Nanobody design against an Akanthomyces muscarius SCP2 domain protein

The target was an SCP2 domain-containing protein from the fungus Akanthomyces muscarius, possibly one domain of a longer chain. Its site combined helices and loops, with methionines among polar side chains.

Target sequence: MSSQNTDQADSSQALKCVESRLANEEDRTALISRINAVIAFNIGSESWSVDLKQTGTISKPASESRDMTITVSDEDFMKIHNKKLNAQMAGMQGKLKFDPKDMGLLHKVAYLW

Starting nanobody (VHH): QVQLQESGGGLVQAGGSLRLSCAASGSISSLFFVGWYRQAPGKLRELVAAIFINGRTYYADSVKGRFTISRDNAKNTVYLQMNSLKAEDTAVYYCNAIPNVDPPGEDYWGQGTQVTVSS

Backbone model:
């Protein structure tokens, strides 16, 4: 991809945010305790997963052993991260996609944003 | 803070019906999500039905066509109508609510109501 990609930031802002959280040992440990799940993210054309069950590490490509998948644009991920968009409302608006059976787990993912 | 109280459980013969109620101490129109979970002895708690703030509903495959969730905003109550009950529906049923606030904070749980389906 083209210049669209260098795109700049979009392709990696969400991933960078999650990597930053995992680099801090206290955050990583708390996230594992609070979420206790493997979360796969589809961010634009990018796909990866974060293991918040055991290892506190990111897998790219996304792990097949995932507990849920969240699909959201990098822009909308960053709006949620920056508290400019509520994740629950993003789900209602179709900006954030997930399987409704995983609503309880999505609620816990709030600790990650 | 919202308090949730379930009622309507009991003993019923297979094929029968029960209607569970989840009464909230505050306005349910401010809740993003109200879900009914159930847990049988030795099993994990599972979501069986839910209603979202926009009125959309969810049903687990095991209860589709038999259970109906609804809400009455004036009474601050969410109902689960359970028809054609089967022995495998025996469980403690819990009401769960997620508030429509940002950030959402902790969700709320009722204390549960026992449903026992006899053959």
């Amino acid at each position: 991809m083209s210049s669209q990609n260098t795109d700049q930031a979009d392709s990696s802002q969400a991933l960078k945010c999650v990597e930053s959280r995992l680099a801090n040992e206290e955050d990583r440990t708390a996230l594992i305790s609070r979420i206790n799940a493997v979360i796969a993210f589809n961010i634009g054309s990018e796909s990866w997963s974060v293991d918040l069950k055991q290892t506190g590490t990111i897998s790219k490509p996304a792990s097949e052993s995932r507990d849920m998948t969240i699909t959201v644009s990098d822009e909308d991920f960053m709006k949620i991260h920056n508290k400019k968009l509520n994740a629950q409302m993003a789900g209602m608006q179709g900006k954030l996609k997930f399987d409704p059976k995983d609503m309880g787990l999505l609620h816990k993912v709030a600790y990650l944003w | 803070q919202v308090q949730l109280q379930e009622s309507g459980g009991g003993l019923v013969q297979a094929g029968g019906s029960l209607r569970l109620s989840c009464a909230a101490s505050g306005s349910i129109s401010s809740l993003f999500f109200v879900g009914w979970y159930r847990q049988a002895p030795g099993k994990l708690r599972e979501l069986v039905a839910a209603i979202f703030i926009n009125g959309r509903t969810y049903y687990a495959d095991s209860v589709k066509g038999r259970f109906t969730i609804s809400r009455d905003n004036a009474k601050n109550t969410v109902y689960l109508q359970m028809n054609s009950l089967k022995a495998e529906d025996t469980a403690v049923y819990y009401c769960n609510a997620i508030p429509n606030v940002d950030p959402p904070g902790e969700d709320y749980w009722g204390q549960g109501t026992q449903v026992t389906v006899s053959s």

All structures and binding effects described here were predicted by a model, and none is an experimental finding. Numbering runs sequentially along each chain and follows no antibody scheme.

Initially, the binder's CDR1 and CDR2 covered target M92 and M103, with CDR2 also reaching the target loop at P100 and K101. CDR3 met target N86, H107 and A110.

1. N100M+V101I, in CDR3, was predicted to strengthen binding over the start and became the current lead. Binder N100 had only grazed target Q88, whereas methionine rested against target M89, plausibly a useful hydrophobic pairing. Binder I101 found no stable partner. The backbone of binder P99 gained a hydrogen bond to target Q88, while binder P104 left target H107.

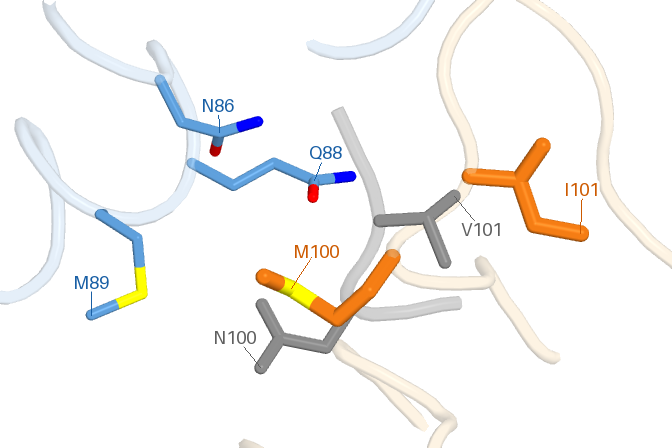
N100M+V101I beside target N86, Q88 and M89, with old side chains gray, new ones orange and target residues blue. Only one of the repeated predictions is pictured each time, with dashes for its possible hydrogen bonds; the text goes by what most predictions agree on, which may be fewer bonds.

2. F33Y+M100N+D107H ranked far lower than the current lead. Binder F33 in CDR1 had touched target M103, and binder M100 and D107 had touched target M89 and H107, respectively. All three contacts were put at risk together, and without a reliable modelled complex the cause remained unknown.

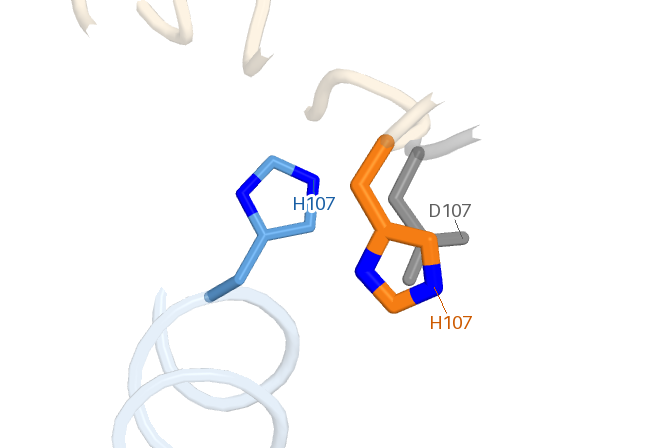
Binder mutation D107H beside target H107.

3. F32W+N54Q was predicted to weaken binding sharply, and the nanobody could not be placed with confidence. Binder F32 in CDR1 had sat among target Q88, M92 and M103, with binder N54 in CDR2 against target M92. Both replacements were larger, so crowding was one possibility.

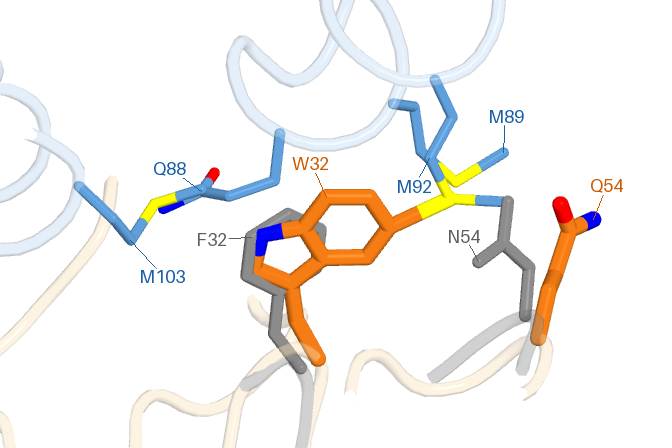
F32W+N54Q near target Q88, M89, M92 and M103.

4. With Y58G+I98V, the design ranked much lower and had no dependable pose. Binder Y58 in CDR2 had lain on target P100 and K101, and binder I98 in CDR3 on target M103 and H107. Shortening both may have removed too much contact surface at once.

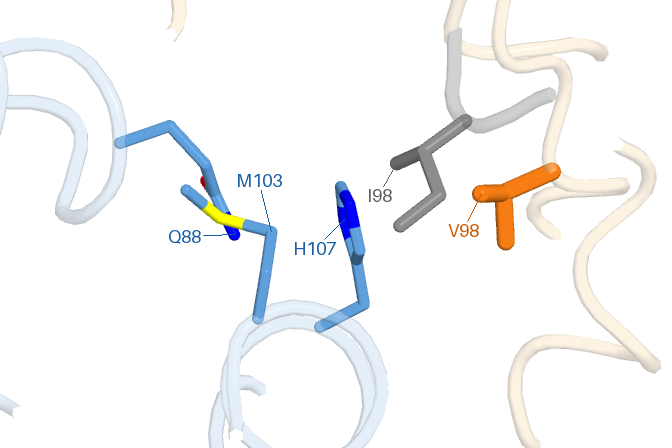
I98V near target Q88, M103 and H107.

5. I28V+I53M+I98H, one mutation in each CDR, ranked higher and was carried forward. Binder M53 settled against target M92, which isoleucine had scarcely reached, perhaps because methionine is longer and more flexible. Binder H98 kept target M103 but gave up H107, and binder position 28 still had no steady partner. Binder L47, in the framework, gained target P100, and binder F52 gained target F98 and P100. No mutation could be credited alone.

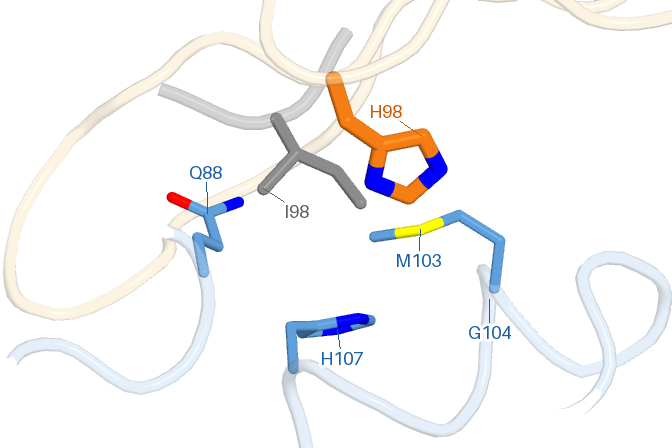
I98H near target Q88, M103, G104 and H107.

6. M53I+Y58F+H98I was predicted to weaken binding. Binder I53 and F58 kept their predecessors' partners, and binder I98 even regained target H107. The cost may have arisen nearby, where binder L47, F52 and M100 parted from target P100, F98 and Q88, respectively.

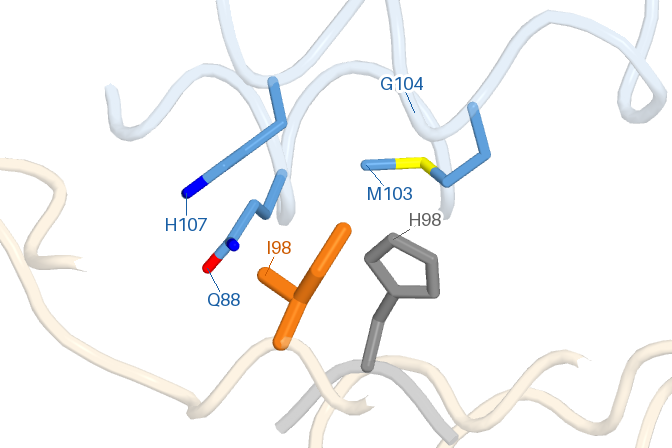
H98I beside target Q88, M103, G104 and H107.

7. N54W+Y58N+M100N ranked far lower. In the current lead, binder N54 hydrogen-bonded to the backbone of target M92, binder Y58 covered target P100 and K101, and binder M100 met target Q88 and M89. The variant gave no trustworthy structure to show which change mattered.

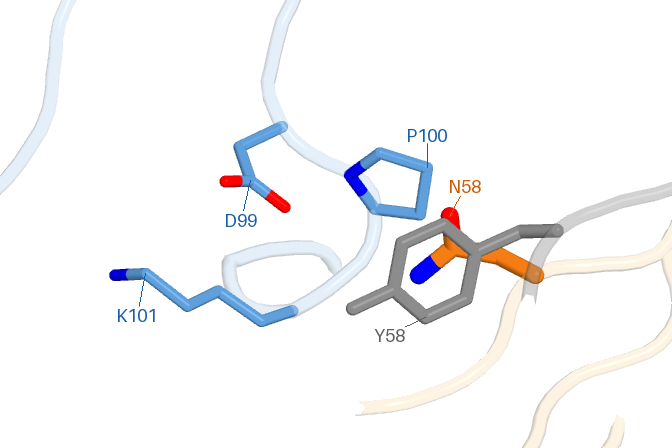
Y58N beside target D99, P100 and K101.

8. For H98E+D102Y, the prediction was much weaker binding, with an uncertain pose. Binder H98 had leaned on target M103, and binder D102 had hydrogen-bonded to target N86. A charge beside methionine or a bulky ring replacing a small polar group could each have been costly.

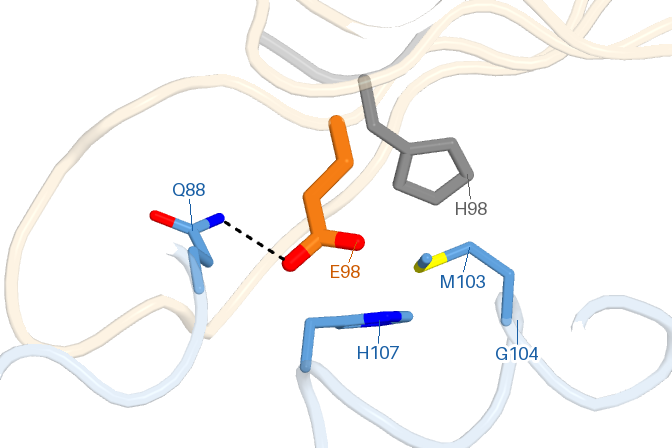
H98E near target Q88, M103, G104 and H107.

9. F32I+D102S ranked about level with the current lead and was not adopted. Binder I32 kept target Q88 and M92 but exchanged F98 and M103 for M89. Binder S102 hydrogen-bonded to target H107, where aspartate had bonded to target N86. New contacts, including binder P104 with target Y111, may have offset losses between CDR3 and target Q88.

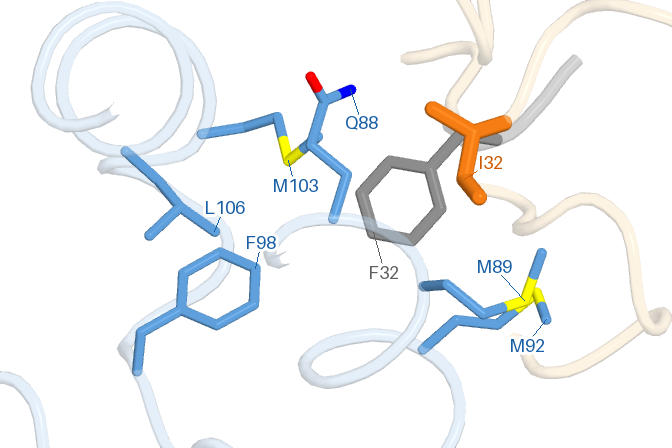
F32I among target Q88, M89, M92, F98, M103 and L106.

10. I101N+D102N ranked lower. Binder N101 retained the backbone hydrogen bond to target Q88 and took over bonding to target N86, while binder N102 merely brushed target Q88. Binder P104 also lost target H107. The relocated bond apparently did not make up for the lost packing.

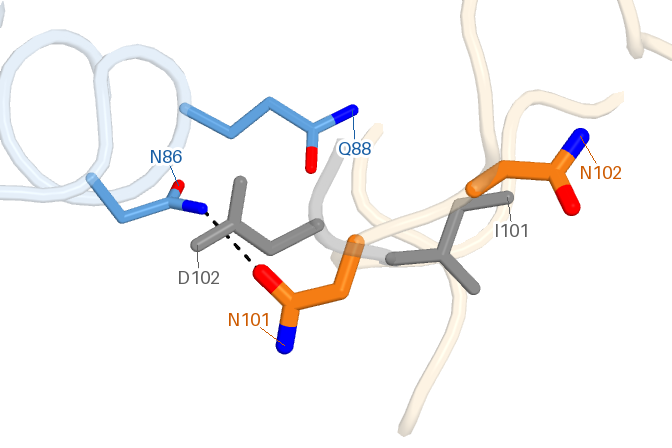
I101N+D102N beside target N86 and Q88.

11. F32L+I101E was predicted to weaken binding greatly. Binder L32 kept the phenylalanine's partners except target F98. Binder positions 99 and 101 both lost backbone hydrogen bonds to target Q88, and binder M100 slipped off that glutamine too. This loosening of CDR3 may have mattered more than the missing ring, though the two were not separated.

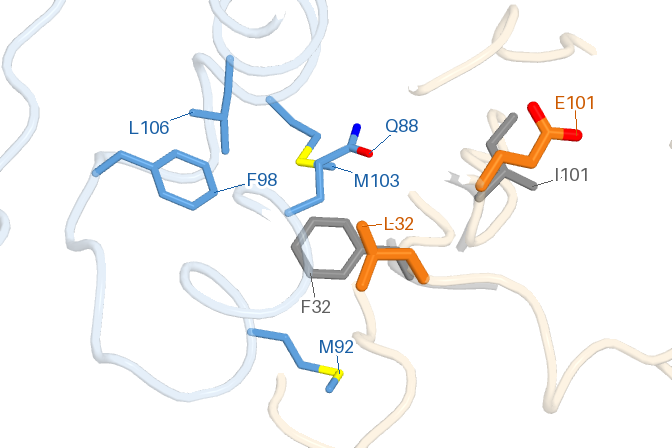
F32L+I101E near target Q88, M92, F98, M103 and L106.

12. F32M+D102Y+P104L ranked far lower and yielded no credible complex. It replaced the binder's ring near target M92, F98 and M103, its aspartate at target N86, and its proline against target H107 and A110. The contacts could not single out a cause.

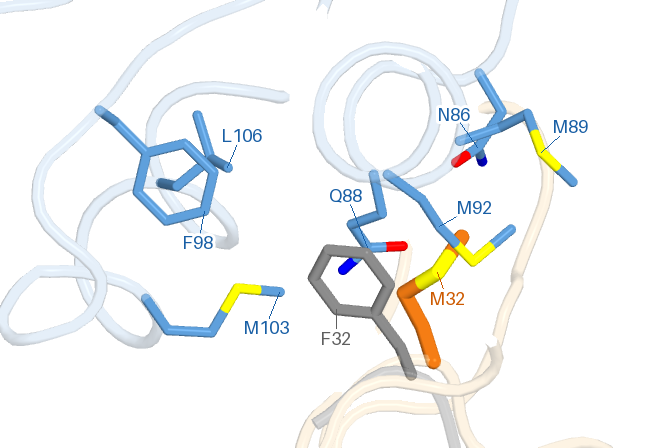
F32M among target residues including Q88, M92, F98 and M103.

13. M100P+D102G brought a large predicted weakening of binding. Binder P100 only skimmed target Q88, where methionine had engaged both Q88 and M89, and binder G102 lost the hold on target N86. Proline restricts a backbone and glycine frees it, so CDR3 may have changed shape. A new backbone hydrogen bond from binder E106 to target H107 did not compensate.

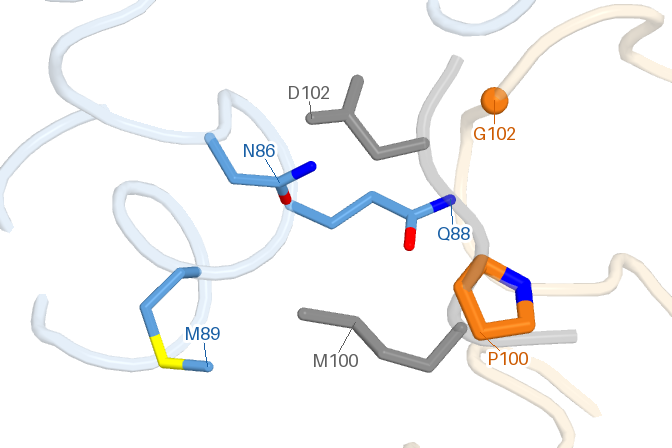
M100P+D102G beside target N86, Q88 and M89.

14. N54F+Y58I+H98M ranked much lower. The original binder residues had contacted target M92, the P100 and K101 loop, and M103, respectively. Phenylalanine cannot supply asparagine's side-chain hydrogen bonds, but the pose was too uncertain to support an explanation.

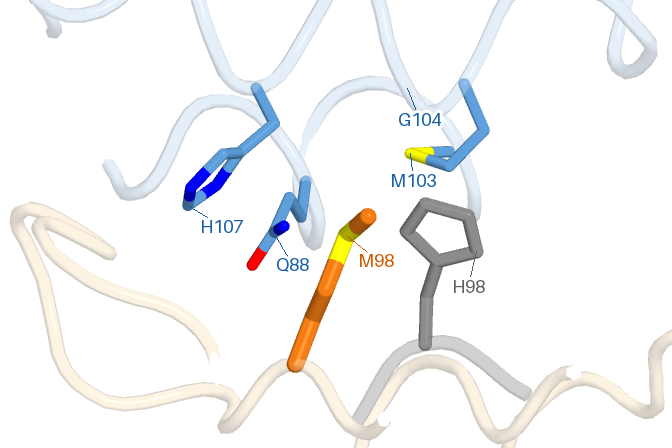
H98M near target Q88, M103, G104 and H107.

15. N54W+M100N+P104V was predicted to strengthen binding and became the current lead. Binder W54 traded the hydrogen bond to target M92 for packing across G91 and M92, where glycine's lack of a side chain plausibly left room for a broad ring. Binder N100 and V104 touched the target only lightly, and binder P99 and D102 lost hydrogen bonds. However, binder I101 now lay against target A87 and Q88, and binder P103 against target A110, suggesting that CDR3 had resettled. Variant 7 shared two of these mutations, so the difference lay in keeping Y58, adding P104V, or both.

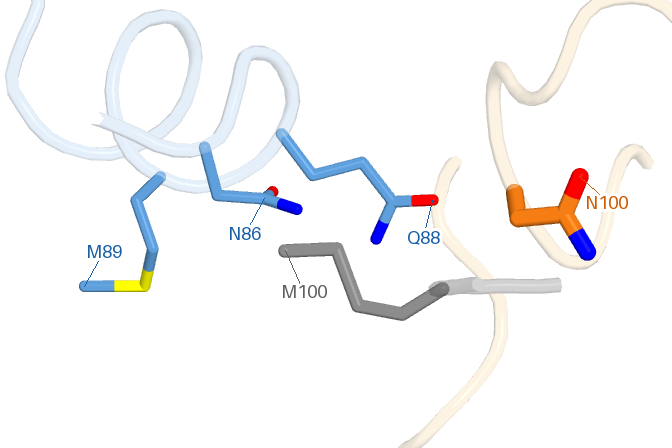
M100N beside target N86, Q88 and M89.

16. Y58N+P103E ranked higher and was kept. Binder N58 still touched target P100, as tyrosine had. Binder E103 preserved the backbone hydrogen bond to target H107 but lost proline's packing against target A110 and Y111. The benefit may have been indirect: binder M53, H98 and D102 gained target Q88, H107 and N86, respectively, although binder I101 lost its backbone bond to target Q88.

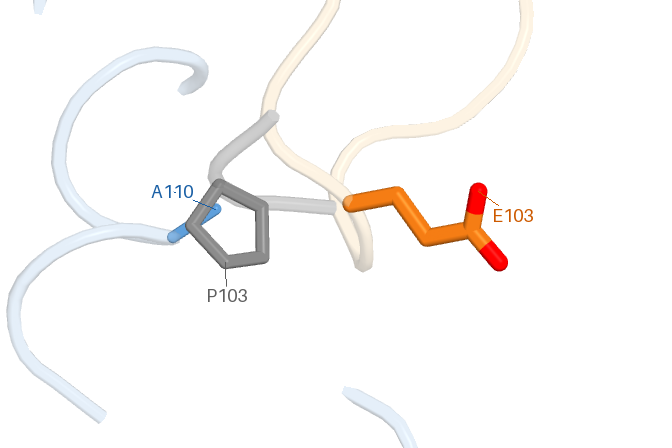
P103E near target A110, with the old binder laid onto the new pose.

Variant 16 was the best overall, ranking far higher than the start with a confidently predicted interface. It carried I28V+I53M+N54W+Y58N+I98H+V101I+P103E+P104V, with position 100 back at asparagine.

Final sequence: QVQLQESGGGLVQAGGSLRLSCAASGSVSSLFFVGWYRQAPGKLRELVAAIFMWGRTNYADSVKGRFTISRDNAKNTVYLQMNSLKAEDTAVYYCNAHPNIDEVGEDYWGQGTQVTVSS

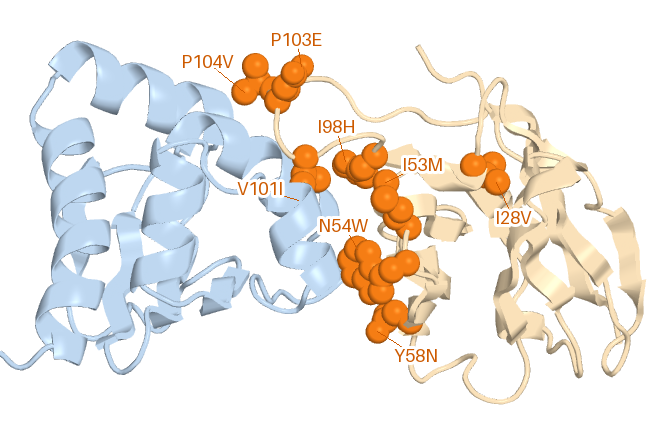
The final complex, with the target pale blue, the binder pale orange and side chains that differ from the start as orange spheres.

The predictions favored aromatic and hydrophobic cover for this site: binder F32 and F33 on target M103, binder L47 and F52 on the loop around target P100, binder M53 on target Q88, and binder W54 over target G91 and M92. In CDR3 they favored mixed chemistry. Binder H98 combined packing on target M103 with a hydrogen bond to target H107, which also bonded to the binder backbone at N100 and E103. Aliphatic binder I101 reached target A87, Q88, M103 and H107, and binder V104 covered target A110 and Y111. Small, polar binder D102 bonded to the target backbone at A87 and Q88.

The predictions disfavored variants that replaced binder H98, made position 101 polar, or put tyrosine or glycine at 102, and no variant replacing F32 ranked higher. All of these mutations came with others, so the cautions are provisional. Context mattered greatly: the three mutations of variant 7 all appeared in the best design once P103E and P104V accompanied them, which suggests judging CDR2 changes together with the CDR3 they will be paired with.